Side-chain substitutions in a minibinder against a bacterial ATPase

The target was a bacterial ATPase, or possibly one domain of it: MKIESVRDILEWTMDFHKQLASCLTHCEPNNSERSKMAMQYLIAHEEHLAALIKSFSVKAESGELETLFIEYLEKNPIVLHEHCDGAFEQKADSEIAAIVIEQHQEVIALYSYLREQAVIPHHKELLDNLLALENQEIVRMAQGLNRFQDI

Its site was a helical surface mixing nonpolar, amide and charged side chains. The starting design, a 66-residue minibinder, was the first reference: SDNFLEQVLARMSKSQIIQAIEVLKKSGDKELIREVKEQLREIVKRGPDNVEDYREAIEIAEEALQ

Predicted complex (target, then binder):
């Protein structure tokens, strides 16, 4: 993906969540019923997150963040599921949950880094709003996943 | 079994936890705020180096539940 503006960073984030939902969907038939339940919850959660991010209104402007974003990802790659590679096939629900949580933590770390580096006030505000959304959603997702471990 | 909420909270900074609580308050998710508070109390019992951050977050969660 070519990153030339703040809007492209948000589109990347939306695509990250969409691709995660799509790969979980693709892998679901090759999993146990217990894992399918957790996967269906995660799919709905990721689709909802992508829709929330899509609703962010951002002007297509460039400046400080694009190079920082690219350089961060070169040093700290985040797996994109653009072409699902079977990453969630034949895994226990706890393994699937751990992978999804880790990827969310990686995205939060990326935006925390950008927030630390940002000097333009409306970039700070946008990143604060994005971080607030992502932080609240990972908490909600994690508690939902705890409920699927009810024995 | 895994405790995913505890794992997430233990990796979050104080400001991130407070941000999450404020958004949950605005959405009316009091049950989730209670769960967050309970897990923060468990983290405090372990005595991490940054324990005061978790105590402050608990106070914020308690205020949000008022």
């Amino acid at each position: 993906m070519k990153i030339e503006s703040v809007r492209d960073i948000l589109e990347w984030t939306m695509d990250f969540h969409k691709q995660l939902a799509s790969c979980l969907t693709h892998c679901e038939p090759n999993n146990s019923e217990r894992s399918k339940m957790a996967m269906q919850y995660l799919i709905a959660h990721e689709e909802h997150l992508a829709a929330l991010i899509k609703s962010f209104s951002v002007k297509a402007e460039s400046g400080e963040l694009e190079t920082l974003f690219i350089e961060y990802l070169e040093k700290n790659p985040i797996v994109l599921h653009e072409h699902c590679d079977g990453a969630f096939e034949q895994k226990a629900d706890s393994e699937i949950a751990a992978i999804v949580i880790e990827q969310h933590q990686e995205v939060i770390a990326l935006y925390s880094y950008l927030r630390e580096q940002a000097v333009i006030p409306h970039h700070k505000e946008l990143l604060d709003n994005l971080l607030a959304l992502e932080n609240q959603e990972i908490v909600r997702m994690a508690q939902g996943l705890n409920r699927f471990q009810d024995i | 079994s895994d405790n995913f909420l505890e794992q997430v909270l233990a990796r979050m900074s104080k400001s991130q936890i407070i941000q999450a609580i404020e958004v949950l308050k605005k959405s009316g998710d009091k049950e989730l705020i209670r769960e967050v508070k309970e897990q923060l109390r468990e983290i405090v019992k372990r005595g991490p180096d940054n324990v005061e951050d978790y105590r402050e977050a608990i106070e914020i969660a308690e205020e949000a539940l008022q």

Nothing was measured in the laboratory; all structures and outcomes here were computed. Each variant was built from the reference and replaced it only if predicted to be better.

Of the starting design and the F4→I + L5→Q variant, the better predicted binder was the starting design, by far. In binder helix 1, F4 had reached target S94, A97 and I101, which the smaller isoleucine missed. Q5 hydrogen-bonded to the backbone of target V139, but put a polar amide where leucine had covered V139 and A142. Either substitution could have been responsible.

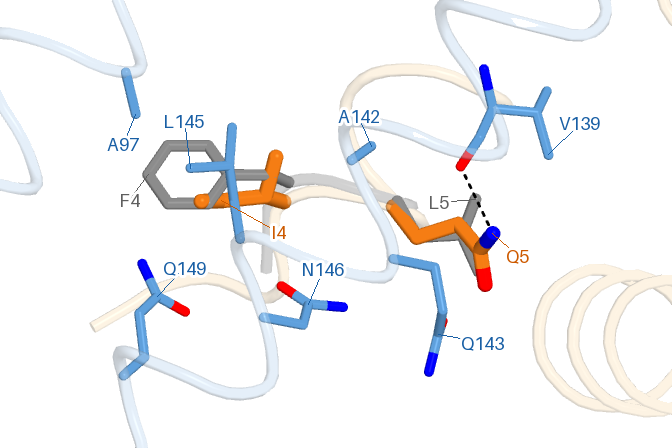
F4→I + L5→Q near target V139, A142 and L145, with old side chains gray, new ones orange and target residues blue. Each close-up shows one of several predicted models, with close polar atoms joined by dashes; the description keeps to bonds found in a majority of the models.

The V8→Q + V23→I variant was predicted to bind much less strongly. V8, in helix 1, had nestled among target I101, I138 and A142. Glutamine left A142 and hydrogen-bonded to target Q105, perhaps too little compensation for placing an amide among nonpolar groups. In helix 2, I23 kept valine's partners, while binder Q19 lost its hydrogen bond to target N135.

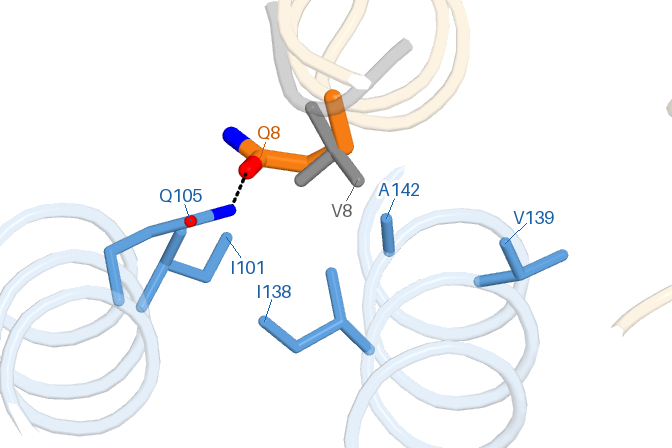
V8→Q among target I101, Q105, I138 and A142.

After M12→A + D29→M, modelled affinity was reduced. Both positions lay in binder loops. Alanine was too short to keep methionine's contact with target N135 and V139, while M29 rested against target Q136 and R140 without aspartate's salt bridge to R140.

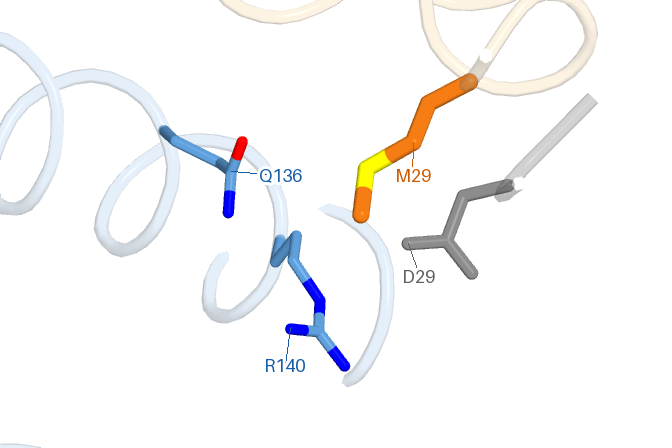
D29→M beside target Q136 and R140.

The expected effect of V23→K + L24→A was much weaker binding. These helix 2 residues had together covered target A132 and Q136. The binder now adopted a different pose, with K23 grazing target E33 and Q40 and A24 lacking a steady partner, suggesting that this nonpolar pair had helped seat the helix.

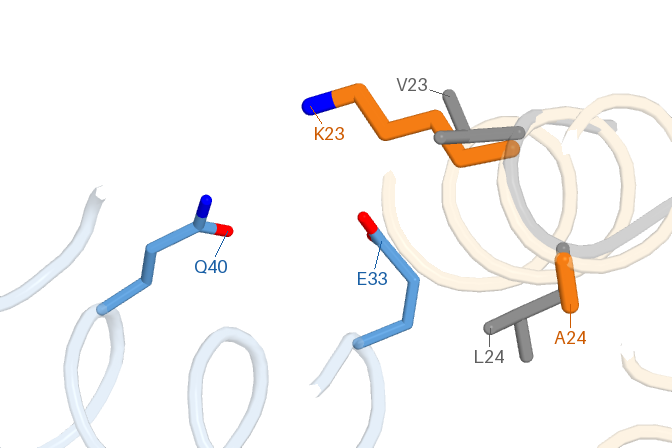
V23→K + L24→A near target E33 and Q40, with the old binder laid onto the new pose.

Between the reference and the R11→M + L32→P variant, neither was clearly the better predicted binder. Methionine in helix 1 stayed against target Q105 but lost the salt bridge to E102. In helix 3, proline exchanged leucine's packing against target V139, R140 and Q143 for a backbone hydrogen bond to Q143. Binder D29 also lost its salt bridge, though gains such as a hydrogen bond from binder Q16 to target N135 may have compensated.

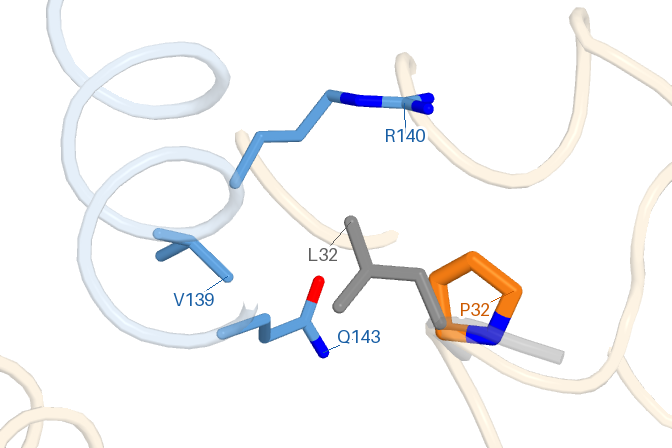
L32→P beside target V139, R140 and Q143.

The Q16→K + E35→L variant was expected to bind about as strongly as the reference. Lysine in helix 2 preserved glutamine's contacts with target S112 and N135 and added I108, while leucine in helix 3 leaned on target Q143 as glutamate had. Each new side chain apparently did much the same job as the old.

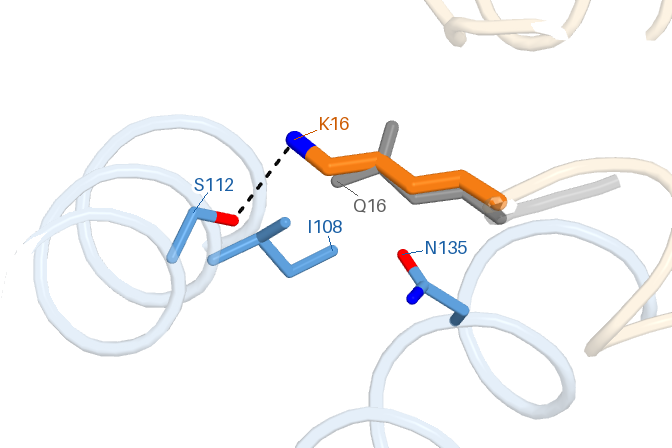
Q16→K among target I108, S112 and N135.

Predicted affinity fell after Q19→M + L32→D. Methionine touched target L131 and A132 but lost glutamine's hydrogen bond to N135. Aspartate formed a salt bridge with target R147 while giving up leucine's contact with V139 and R140. The new contacts apparently did not repay the losses.

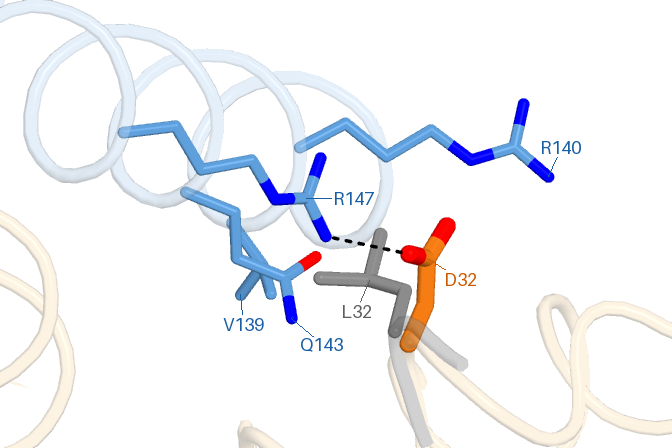
L32→D near target V139, R140, Q143 and R147.

The computed effect of F4→I + E63→R was stronger binding, and this variant became the reference. I4 gave up target S94, A97 and I101 but retained A142, L145, N146 and Q149. Position 63, in helix 4, had no steady target contact before or after, so the contacts did not explain the gain. The result did point to L5→Q as the likelier problem in the earlier pairing with F4→I.

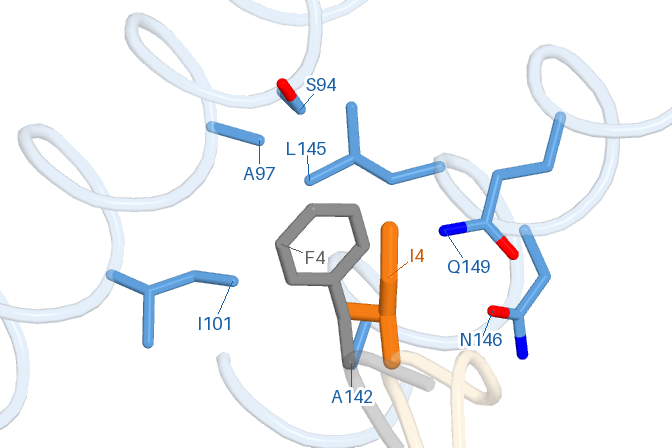
F4→I with target A97, I101, A142, L145 and N146.

Of the new reference and the L32→D + V51→I variant, the predictions strongly favored the reference. Aspartate again traded target V139 and R140 for R147, and binder A20 lost its packing against the target. Position 51, in helix 4, had no steady target contact in either form, making aspartate the more obvious suspect.

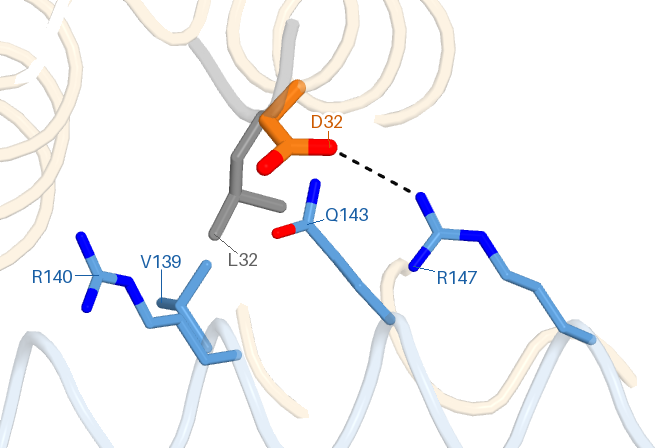
L32→D beside target V139, Q143 and R147.

The L5→N + L32→M variant was predicted to bind far less strongly. Both leucines had lain against target V139 and Q143. The variant could not be placed reliably on the target, so its contacts were unknown, although a polar residue at position 5 had again accompanied a large loss.

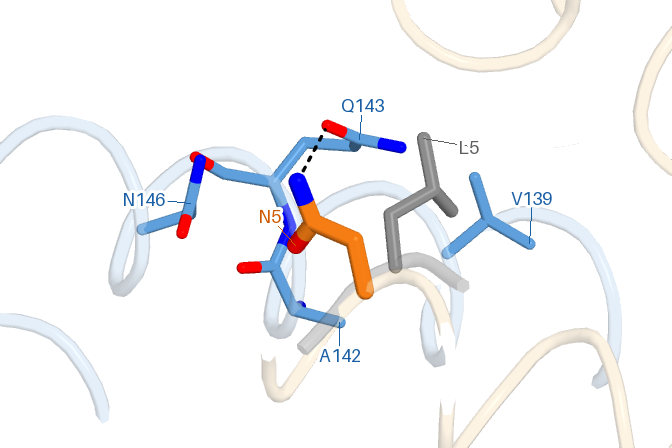
L5→N with target V139, A142 and Q143.

Modelled affinity dropped sharply after I4→M + Q19→L. Methionine reached target A97 and I101 at the expense of L145 and Q149. L19, like M19 before it, met target L131 and A132 without hydrogen-bonding to N135. That shared loss suggested a role for the glutamine amide, though neither variant isolated it.

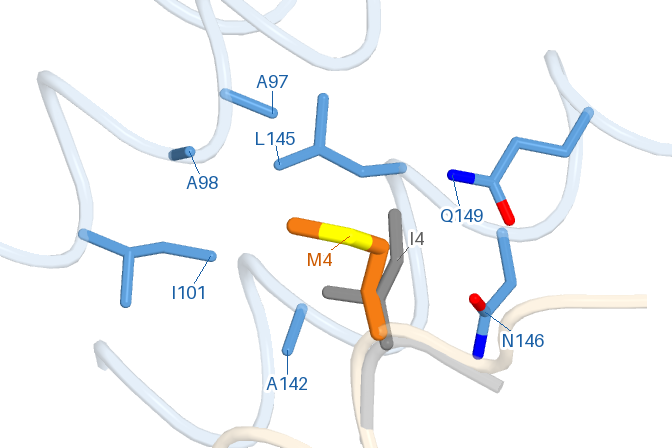
I4→M among target A97, I101, A142 and L145.

The expected result of S27→A + L32→Q was much weaker binding. Position 27, in helix 2, only brushed target R140 with either side chain. Q32 held target Q143 but abandoned V139 and R140, and binder Q19 and A20 lost contacts with target N135. As with aspartate, a polar side chain seemed a poor replacement for L32.

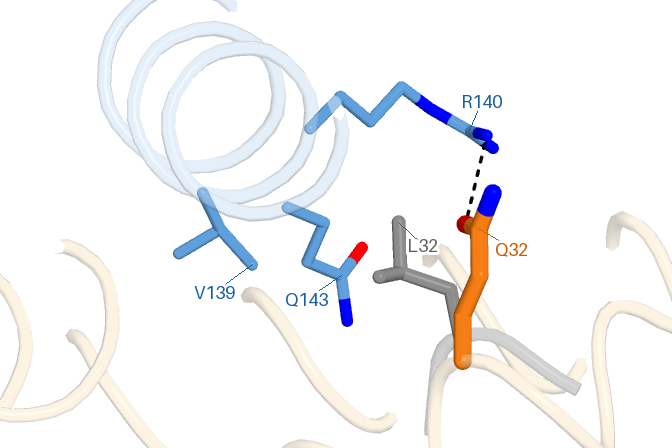
L32→Q near target V139, R140 and Q143.

Between the reference and the V23→A + S27→D variant, the better predicted binder was the variant, which became the reference. Alanine still touched target A132 and Q136. Where serine had hardly engaged the target, aspartate hydrogen-bonded to Q136 and formed a salt bridge with R140. A carboxylate beside that positive charge was a plausible source of the gain, though the smaller residue at 23 may also have helped.

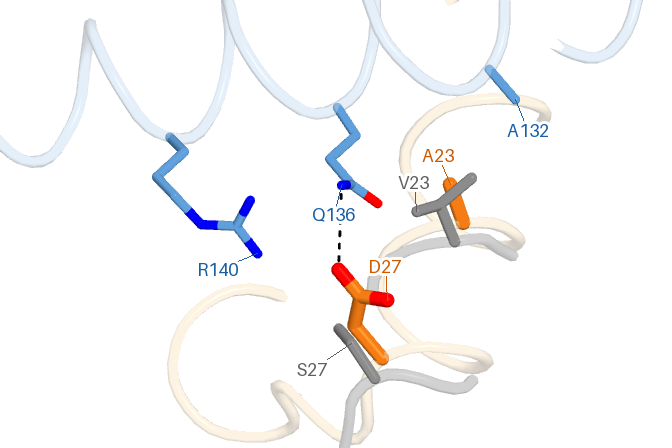
V23→A + S27→D beside target A132, Q136 and R140.

The R11→K + D29→S variant was computed to bind about as strongly as this reference. Lysine kept the positive charge but lost arginine's salt bridge to target E102 and hydrogen bond to Q105. Serine replaced a salt bridge to target R140 with a hydrogen bond. Neither original charge pair appeared essential.

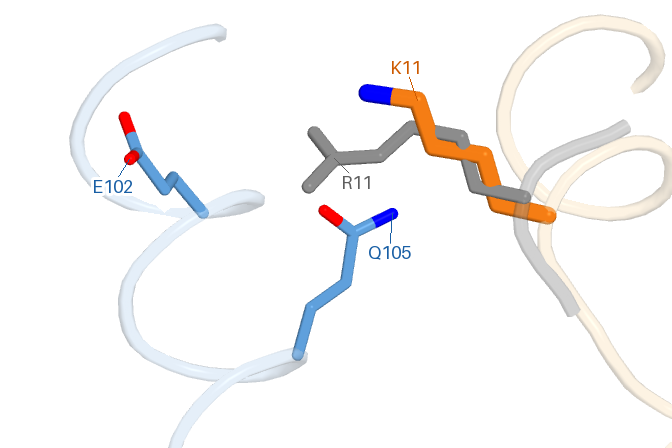
R11→K near target E102 and Q105.

After L5→N + D27→P, predicted affinity was greatly reduced. Asparagine hydrogen-bonded to target Q143 but left V139 and A142, and binder N3 and I4 lost their hydrogen bonds to target N146. Proline kept none of aspartate's contacts and, lacking a backbone NH, may also have disturbed helix 2.

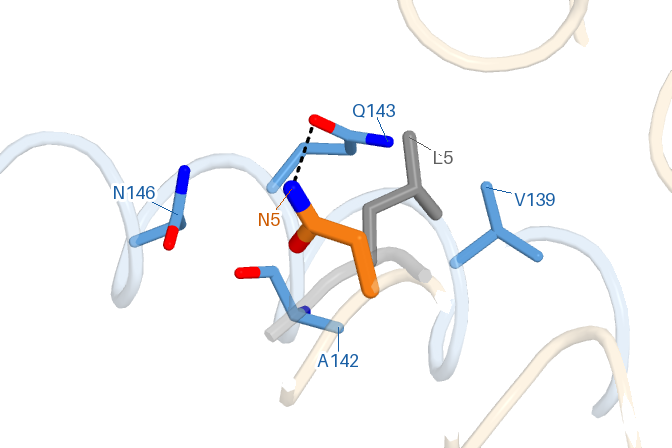
L5→N beside target V139, A142, Q143 and N146.

The modelled effect of D27→S + V36→W was far weaker binding. Serine removed the carboxylate that had engaged target Q136 and R140, and tryptophan added bulk in helix 3, where valine had just skimmed target V139. No dependable pose emerged. Since earlier references had carried S27, crowding by tryptophan was a reasonable guess.

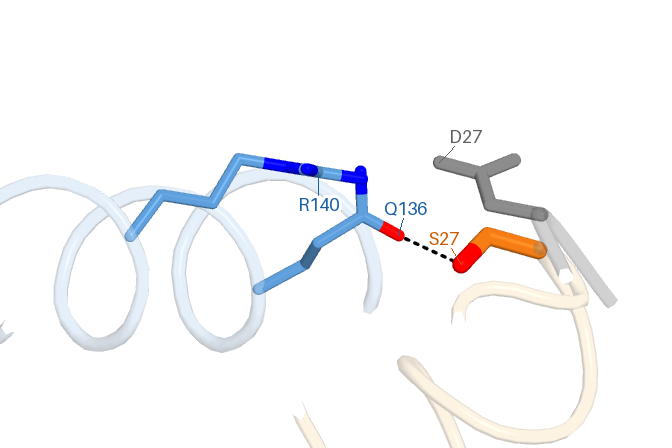
D27→S with target Q136 and R140.

Of the reference and the R11→E + D27→K variant, neither was predicted to bind appreciably better. E11 lost the salt bridge to target E102 and scarcely reached Q105. K27 lay against target Q136 without aspartate's hydrogen bond or salt bridge. The contacts did not explain this tolerance of charge reversal, which cautioned against crediting the earlier gain to D27 alone.

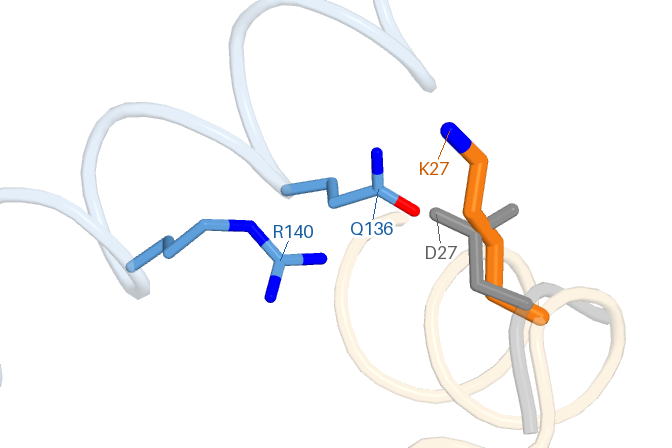
D27→K near target Q136 and R140.

The M12→L + A20→I variant was expected to bind much less strongly. Leucine, like alanine earlier, lost methionine's hold on target N135 and V139. Isoleucine in helix 2 kept alanine's contact with target N135 and added V139, but binder Q16 slipped off N135. Lost reach at 12, extra bulk at 20, or both may have been responsible.

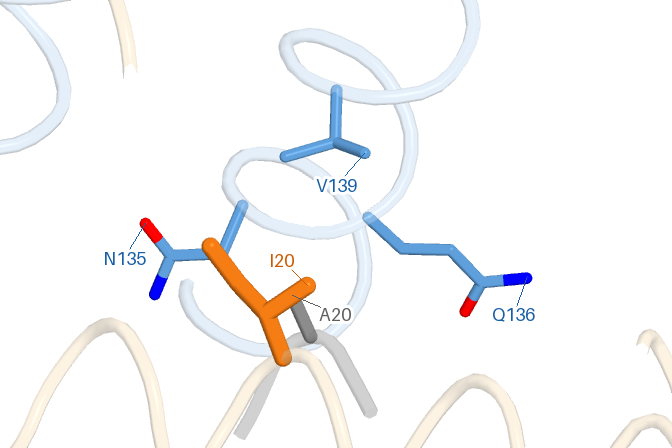
A20→I beside target N135, Q136 and V139.

The best design carried F4→I + V23→A + S27→D + E63→R and was predicted to bind far better than the start, with a confidently modelled interface: SDNILEQVLARMSKSQIIQAIEALKKDGDKELIREVKEQLREIVKRGPDNVEDYREAIEIAERALQ

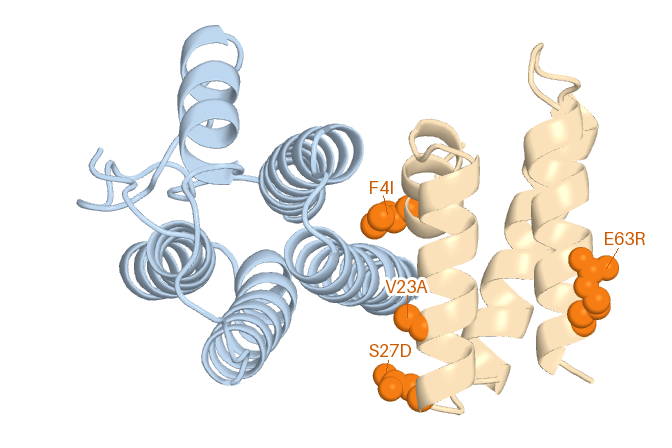
The final complex, with the target pale blue, the binder pale orange and side chains that differ from the start as orange spheres.

Overall, the predictions favored nonpolar coverage of the target surface around I138, V139, A142 and L145, supplied by binder I4, L5, V8, M12 and L32. Beside this core, they favored an amide at binder position 19 for target N135, small nonpolar residues at 20 and 23, and leucine at 24 against target Q136. Aspartates at 27 and 29 complemented target R140, but these positions, like 11, 16 and 35, tolerated other chemistry in some variants.

Because substitutions came in pairs, individual effects remained inferences. The predictions argued against polar side chains at binder positions 5, 8 and 32, even when they made new hydrogen bonds or salt bridges. They also disfavored variants with shorter residues at 12, nonpolar ones at 19, lysine at 23, proline at 27 or tryptophan at 36.